User: The target is a luciferase domain-containing protein from bacteria.

Target sequence: MSNPTAPDAGEPVSDIALPVRQGSRPRTTPTNPHSQLDQMPTPLLSQELAKRIAQLPGIRLGLSGRAPPGTIGFYLKEQDAHGPEEAFLLGLEFAHLHPSPDGSLHLPLPEPLRSKAIASGWAEKHPLAGHPTVSRDIVMVYAPREPAEIEVVVTLVSASWRYARGN

Starting binder: VESIEDLLEEFVRLLDEMERAEERYPDDDEDFLRAFARIQREIYRVFEKIRRRFEDSPGFSDRERERFEALHEQKYRLTRRFL

Computed backbone of the complex, before any changes:
Amino acid sequence: MSNPTAPDAGEPVSDIALPVRQGSRPRTTPTNPHSQLDQMPTPLLSQELAKRIAQLPGIRLGLSGRAPPGTIGFYLKEQDAHGPEEAFLLGLEFAHLHPSPDGSLHLPLPEPLRSKAIASGWAEKHPLAGHPTVSRDIVMVYAPREPAEIEVVVTLVSASWRYARGN
Amino acid sequence: VESIEDLLEEFVRLLDEMERAEERYPDDDEDFLRAFARIQREIYRVFEKIRRRFEDSPGFSDRERERFEALHEQKYRLTRRFL
Repeated sequence: MSNPTAPDAGEPVSDIALPVRQGSRPRTTPTNPHSQLDQMPTPLLSQELAKRIAQLPGIRLGLSGRAPPGTIGFYLKEQDAHGPEEAFLLGLEFAHLHPSPDGSLHLPLPEPLRSKAIASGWAEKHPLAGHPTVSRDIVMVYAPREPAEIEVVVTLVSASWRYARGN
Repeated sequence: VESIEDLLEEFVRLLDEMERAEERYPDDDEDFLRAFARIQREIYRVFEKIRRRFEDSPGFSDRERERFEALHEQKYRLTRRFL
């Protein structure tokens, strides 16, 4: 299997391998606000995750435009945003990280990775996915419980980042 | 170049427009969804201009910062069941 964290060329989405997430799926709300309700990260773990995501080339961090205040939005620069409209949450915000204690993310994923992430236990569809106001590609990626899980979450965020870039 | 005061006033006006649209239409009405999409796009455009200045410039007064934060919270309350 290719290295899921390869920096530049990136593994084709169809070839990304995900481990099976151990344990039961986290509890989440059935509609908006869509929140993770258990198996939540420590604040330090969320901070480390955000730091890792910020290292992706061309990303700007800012206040999210569509999530509860305090949510970190991850933005592309306009010049880099070549993906389809479905690859974004709103405008140039392609992903966001909910504040503590939640620590989950919303982001669009392309197929087949979206189905793999859900089947492997790392994600679930946004409850309004396919509604006129919410891209059908948007999932919640569950918060990491430990440092090793950050690697899986970053793999998924990196794929979303590539999708938003048009790669 | 728009002033921060002009942007904040435009933000207020757009949020008022969204609130009126939500009061006028049922949630699943086609006319409402069209209005929501249009108004939300304009709200996002203004939010983005303010956010960039807020993050790129240390020059916001405490009053301007508090006002933006309140409008951001209002924006969330008005849009959260659709976004």

All structures and outcomes discussed here are computed predictions, plausible but unverified by experiment.

The first variant combines R51L, R52F and H72Y. In binder helix 2, Arg51 and Arg52 lie near target Arg60, with Arg51 resting against target Gly62, Leu63 and Tyr75. In helix 3, His72 touches target Leu63 and Pro69. Would this binder hold on more firmly?

Advisor: Yes, it is predicted to hold more firmly, and it becomes the running best. Leu51 keeps the old packing, Phe52 lies against target Arg60 and Tyr75, and Tyr72 adds a hydrogen bond to the target's Ser64 backbone. Elsewhere, binder Gln40, Arg41 and Tyr44 gain contacts with target Leu90, Glu85 and Glu93, respectively. Relieving repulsion between arginines probably helps, though no substitution can take sole credit.

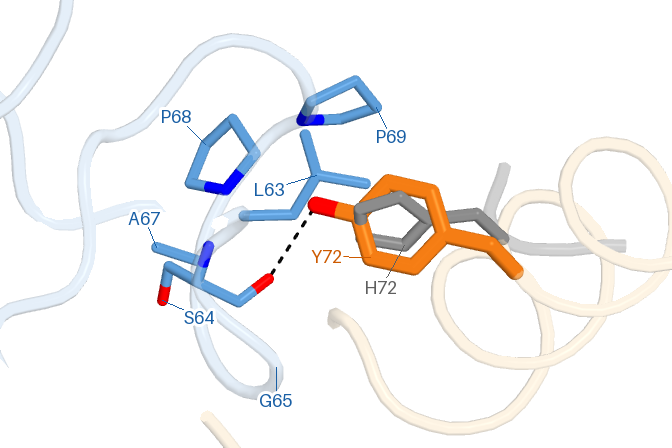
H72Y near target Leu63, Ser64 and Pro69, with the old side chain gray, the new one orange and target residues blue. Only one of the repeated predictions is pictured each time, with dashes for its possible hydrogen bonds; only those that persist from model to model count as bonds in the text.

User: Binder Phe52 touches target Arg60 and Tyr75. Sort F52I into one of three bins: stronger binder, weaker binder or no change.

Advisor: A much weaker binder, by prediction. Ile52 only grazes target Arg60, and binder Leu51 loses target Gly62, although binder Phe68 gains target Leu63. A flat aromatic ring probably covers this patch better than a short, branched side chain. Phe52 stays.

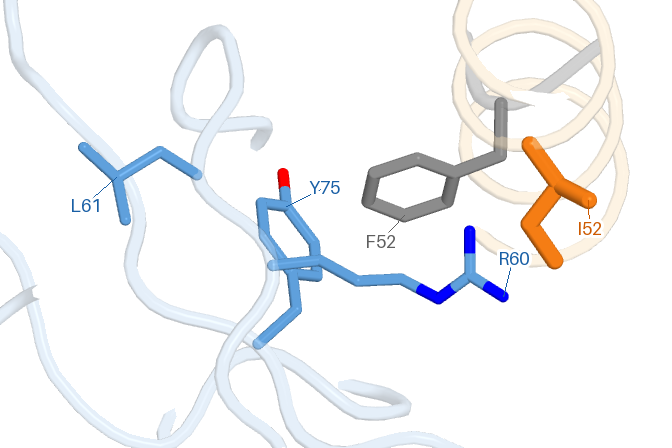
F52I beside target Arg60, Leu61 and Tyr75.

User: In helix 2, binder Glu48 touches target Tyr75, Gly91 and Leu92, hydrogen-bonding to the Leu92 backbone. Binder Tyr76 in helix 3 covers target Ala67, Pro68 and Pro69. The terminal Leu83 touches target Arg66 and Ala67, and its backbone bonds to target Asn32 and His126. How do E48K, Y76L and L83V alter the interaction?

Advisor: The predicted interaction is greatly diminished. The variant has no reliable placement on the target, so its contacts cannot show which substitution is responsible.

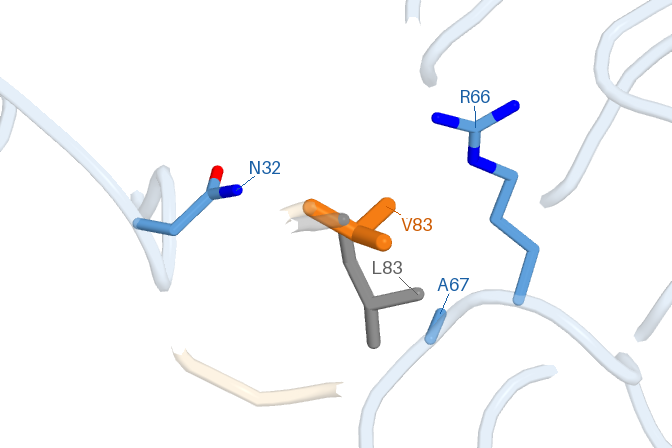
L83V near target Asn32, Arg66 and Ala67, with the variant laid onto the earlier design's pose.

User: Also in helix 2, binder Phe36 touches target Thr133, and binder Asp56 forms a salt bridge with target Arg60. Would F36M with D56R give a firmer hold?

Advisor: No, the modelled hold is less firm. Neither new residue keeps a stable contact, and binder Gln40 leaves target Leu90 while binder Ala37 gains target Pro132. Reversing the charge beside target Arg60 is a plausible cause, as is losing the aromatic packing.

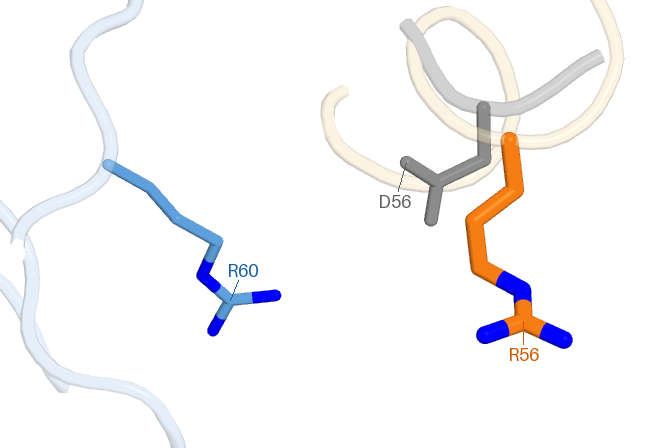
D56R beside target Arg60.

User: Binder Arg80, late in helix 3, just brushes target Asn32. Is the R80P variant stronger, weaker or unchanged?

Advisor: Weaker, in the prediction. Pro80 makes no lasting contact, and binder Arg41 loses its salt bridge, Lys75 its packing against target Gly65, and Leu83 its bond to target Asn32. Proline lacks the backbone hydrogen a helix needs, so it may distort this end and shift the fit.

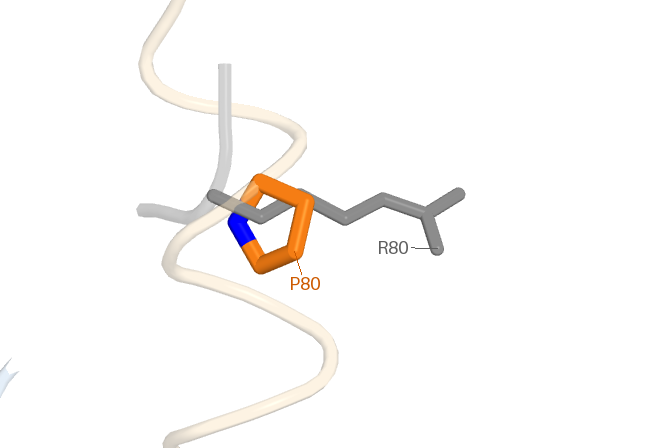
R80P, with no target residue close enough to be drawn.

User: Binder Tyr44 in helix 2 sits against target Gly65, Leu90, Gly91 and Glu93, hydrogen-bonding to Glu93 and the Gly65 backbone. What does Y44L do to the interaction?

Advisor: It diminishes the computed interaction. Leu44 still reaches target Gly65 and Leu90, but the hydrogen bonds vanish. The site seems to reward tyrosine's reach and hydroxyl group, which a purely hydrophobic leucine cannot supply.

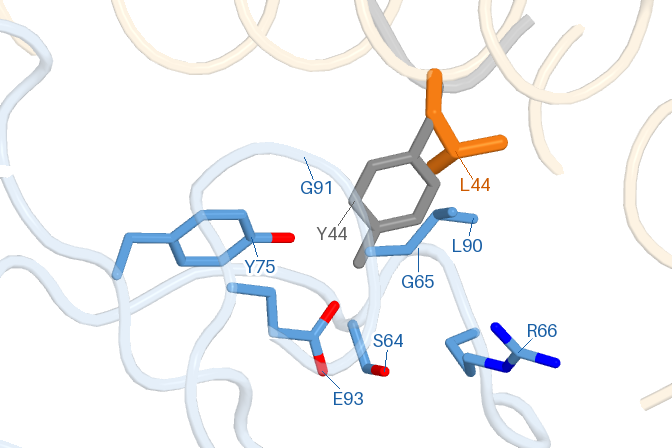
Y44L among target Gly65, Leu90, Gly91 and Glu93.

User: Binder Phe47 in helix 2 lies over target Leu63, Ser64 and Gly65, while its neighbour Glu48 bonds to target Leu92. With F47L and E48W, would the binder grip more firmly?

Advisor: No, it is expected to grip far less firmly, and no dependable bound arrangement emerges. Tryptophan may be too bulky and cannot accept a hydrogen bond as glutamate does, but losing the Phe47 ring could also contribute.

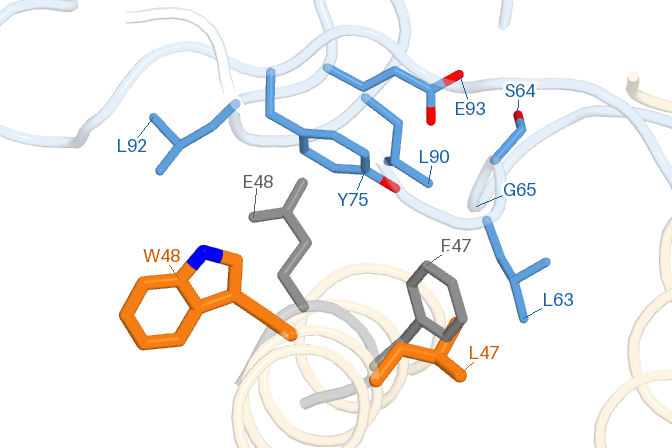
E48W and F47L near target Leu63, Gly65, Tyr75 and Leu92.

User: Take E48K alone, replacing the binder glutamate that meets target Tyr75, Gly91 and Leu92. Stronger binder, weaker binder or no change?

Advisor: A far weaker binder is predicted, again with an uncertain position on the target. Lysine reverses the charge and probably forfeits the bond to the target's Leu92 backbone. This substitution could account for the earlier triple variant's result, though that does not clear Y76L or L83V.

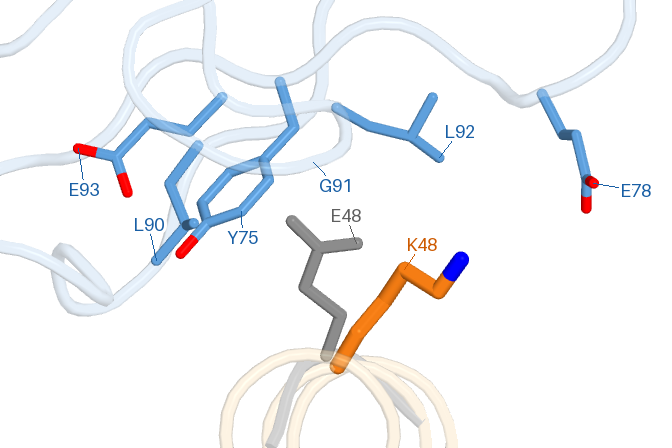
E48K near target Tyr75, Gly91, Leu92 and Glu93.

User: Along binder helix 3, Tyr72 and Lys75 bond to the backbone of target Ser64 and Gly65, respectively, and Tyr76 covers target Ala67 through Pro69. How do Y72P, K75T and Y76I affect the interaction?

Advisor: The modelled interaction is sharply diminished, leaving no trustworthy contacts to read. Proline disrupts helices, and threonine and isoleucine, which branch near the backbone, suit them only modestly. The helix may therefore suffer along with its contacts.

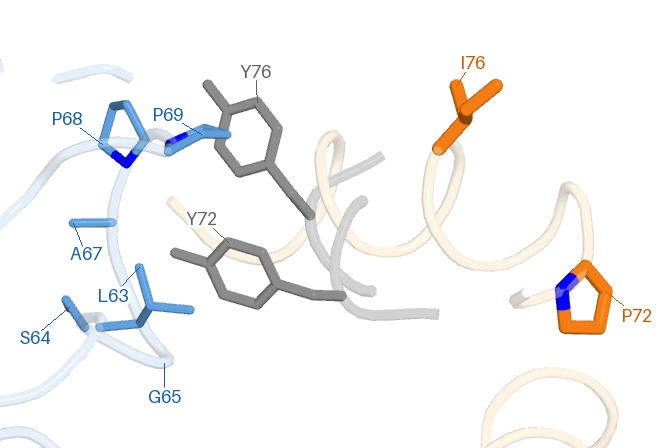
Y72P and Y76I near target Leu63, Ser64, Pro68 and Pro69, with the variant laid onto the earlier design's pose.

User: Binder Arg41 in helix 2 forms a salt bridge with target Glu85. Would R41Y tighten the hold?

Advisor: No, the predicted hold loosens. Tyr41 finds no steady partner, and binder Tyr44 loses its contacts with target Gly91 and Glu93. The charge pair may also help seat the next turn of the helix.

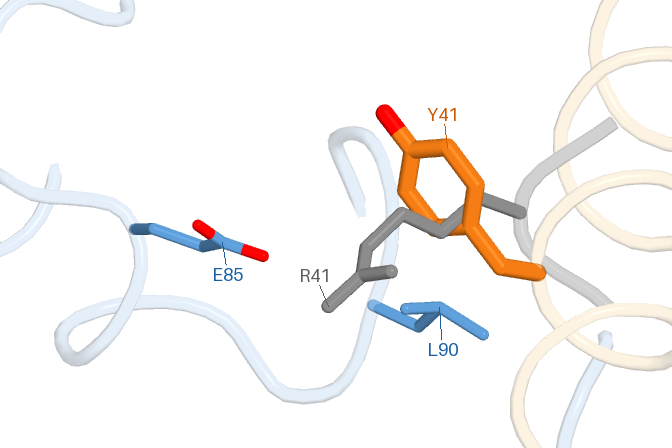
R41Y near target Glu85 and Leu90.

User: Binder Tyr72 touches target Leu63 and Pro69 and bonds to Ser64, while binder Glu73 skims target Pro69. Which bin fits Y72V with E73S: stronger, weaker or no change?

Advisor: No appreciable change in predicted binding, so the running best stays. Neither new residue holds a contact, and binder Leu51 and Lys75 lose packing against target Leu63 and Gly65, respectively. The contacts do not explain this tolerance, but it suggests Tyr72 is dispensable.

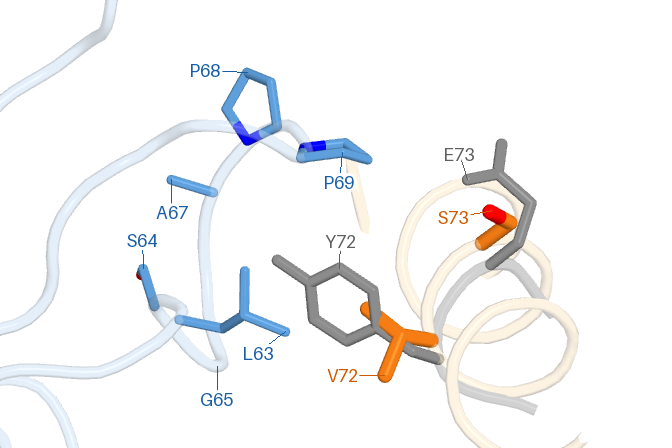
Y72V and E73S near target Leu63, Ser64 and Pro69.

User: Binder Tyr44 bonds to target Gly65 and Glu93, and the backbone of Phe82, ending helix 3, bonds to target Thr133. State how Y44M with F82K alters the interaction.

Advisor: The interaction is predicted to diminish. Met44 touches only target Gly65 and Leu90, and Lys82 scarcely reaches target Asn32 and Thr133. The resemblance to Y44L points to tyrosine's missing hydrogen bonds, although F82K may share the blame.

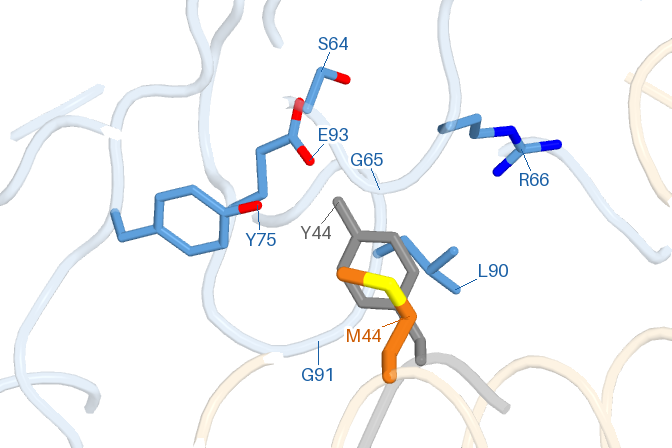
Y44M among target Gly65, Leu90, Gly91 and Glu93.

User: The binder's terminal Leu83 rests on target Arg66 and Ala67, with backbone bonds to target Asn32 and His126. Would L83G make it hold more firmly?

Advisor: Yes, more firmly in the prediction, and L83G joins the running best. Gly83 trades those contacts for a backbone hydrogen bond to target Arg66. Glycine's flexibility may let the negatively charged chain end settle beside that arginine.

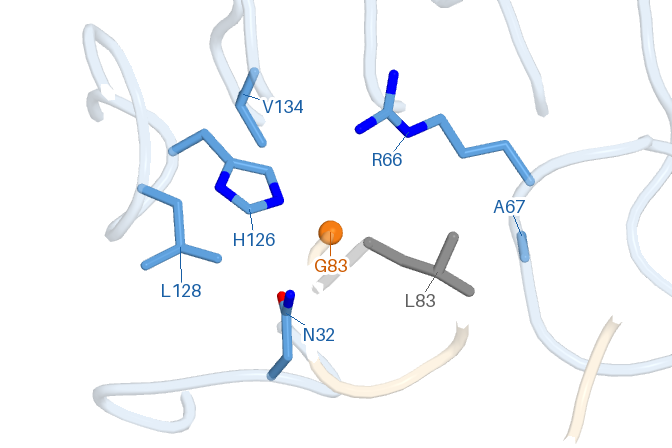
L83G near target Asn32, Arg66, Ala67 and His126.

User: In helix 3, binder Tyr76 covers target Ala67, Pro68 and Pro69, while binder Arg77 has no regular target partner. Is Y76W with R77E stronger, weaker or unchanged?

Advisor: Computed binding is essentially unchanged, so the pair is not kept. Trp76 covers the same target residues, and Glu77 remains unengaged. Either aromatic ring seems to suit these prolines, though opposing effects of the substitutions cannot be excluded.

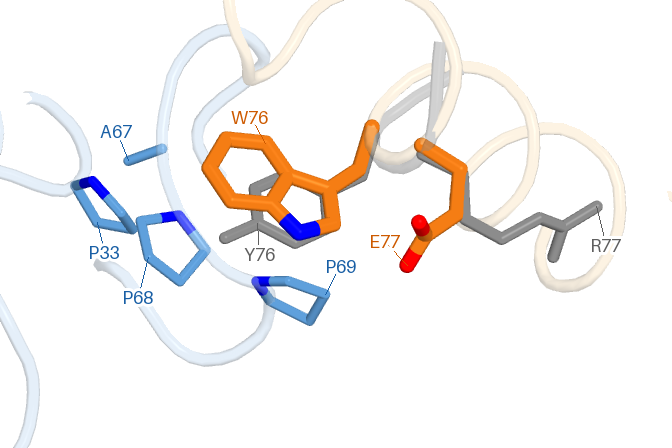
Y76W and R77E with target Pro33, Ala67, Pro68 and Pro69.

User: Binder Leu33 in helix 2 touches target Pro132, and binder Glu48 fits against target Tyr75, Gly91 and Leu92. How do L33Y and E48D change the interaction?

Advisor: They greatly diminish the predicted interaction. Tyr33 still touches target Pro132, while Asp48 keeps the bond to target Leu92 but loses the packing. Aspartate has the same charge and is one carbon shorter, so length probably matters, although L33Y is not tested separately.

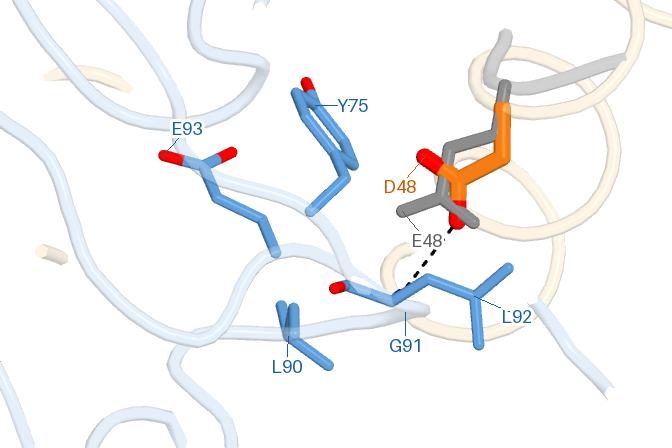
E48D near target Tyr75, Gly91 and Leu92.

User: Suppose E48D comes with K75S instead. Binder Glu48 has those same contacts, and binder Lys75 touches target Gly65 and bonds to its backbone. Is the hold firmer?

Advisor: No, the expected hold is far weaker. Asp48 keeps the bond to target Leu92 but rests only against target Tyr75, and Ser75 disengages. Target Arg66 bonds to binder Gln40 instead of Gly83. Both E48D variants fare poorly, which supports a need for glutamate's reach without isolating it.

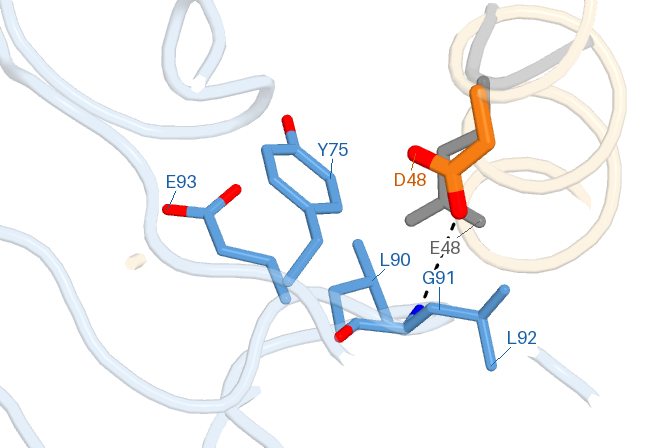
E48D with target Tyr75, Leu90, Leu92 and Glu93.

User: Binder Leu51 touches target Gly62, Leu63 and Tyr75, and binder Tyr76 covers target Ala67 through Pro69. Sort L51M with Y76W: stronger, weaker or no change?

Advisor: A stronger binder is predicted, and both substitutions enter the running best. Met51 keeps the same partners, while Trp76 now also reaches target Pro33. Flexible methionine may fit more snugly or let the larger ring settle differently. Since Y76W brings no gain alongside R77E, tryptophan alone cannot be credited.

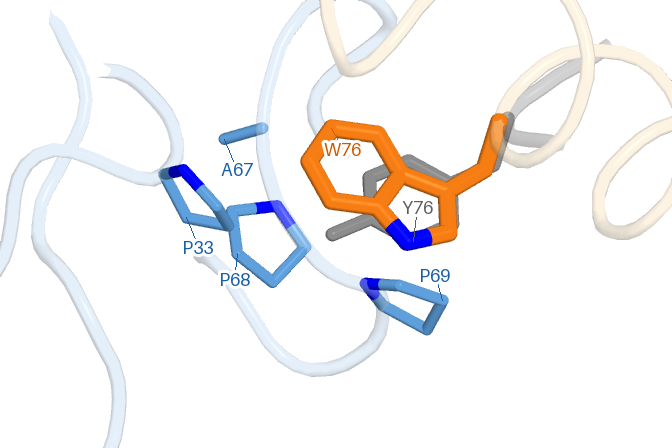
Y76W beside target Pro33, Ala67, Pro68 and Pro69.

User: Binder Ile50 and Phe54 in helix 2 have no consistent contact with the target. What do I50L and F54Y do to the interaction?

Advisor: They leave the modelled interaction about the same and are not kept. Leu50 stays unengaged, while Tyr54 meets target Leu63. Binder Tyr44 gains target Tyr75 but loses its bond to target Gly65, and binder Glu55 loses its salt bridge with target Arg60. The gains and losses may cancel.

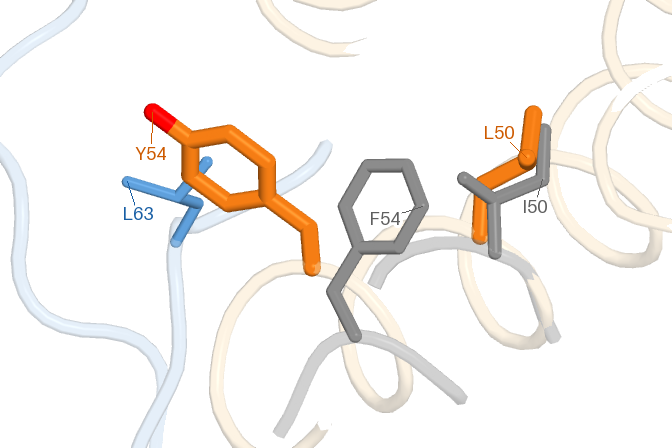
F54Y and I50L with target Leu63.

User: Which design is best overall?

Advisor: The one carrying R51M, R52F, H72Y, Y76W and L83G relative to the start. It is predicted to bind far better than the starting binder, with a confidently modelled interface.

Final binder: VESIEDLLEEFVRLLDEMERAEERYPDDDEDFLRAFARIQREIYRVFEKIMFRFEDSPGFSDRERERFEALYEQKWRLTRRFG

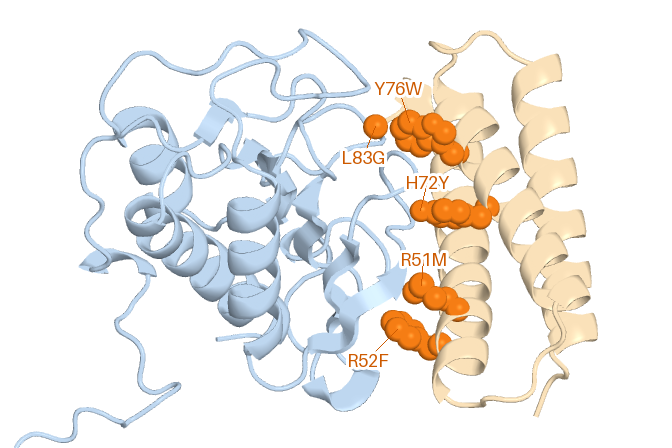
The whole final complex, with the target pale blue, the binder pale orange and side chains that differ from the start as orange spheres.

User: What does this target want from a binder?

Advisor: The predictions favor an interface anchored by binder helix 2. Glu48 supplies packing and a hydrogen bond to the target's Leu92 backbone, and Phe52 lays a ring against target Arg60 and Tyr75. Binder Tyr44 bonds to target Gly65 and Glu93, binder Arg41 pairs with target Glu85, and position 51 suits a hydrophobic side chain such as methionine.

Further along the binder, they favor an aromatic residue at 76 over the target's prolines and a flexible glycine at 83 beside target Arg66. Position 72 appears tolerant. Binder Phe36, Phe47, Asp56, Lys75 and Phe82 seem worth keeping, though none is tested alone.

The predictions disfavor reversing the charge of binder Glu48, replacing the rings at 44 or 52 with aliphatic side chains, and putting proline in helix 3. Less directly, they argue against shortening or enlarging residue 48 and against placing positive charge near target Arg60.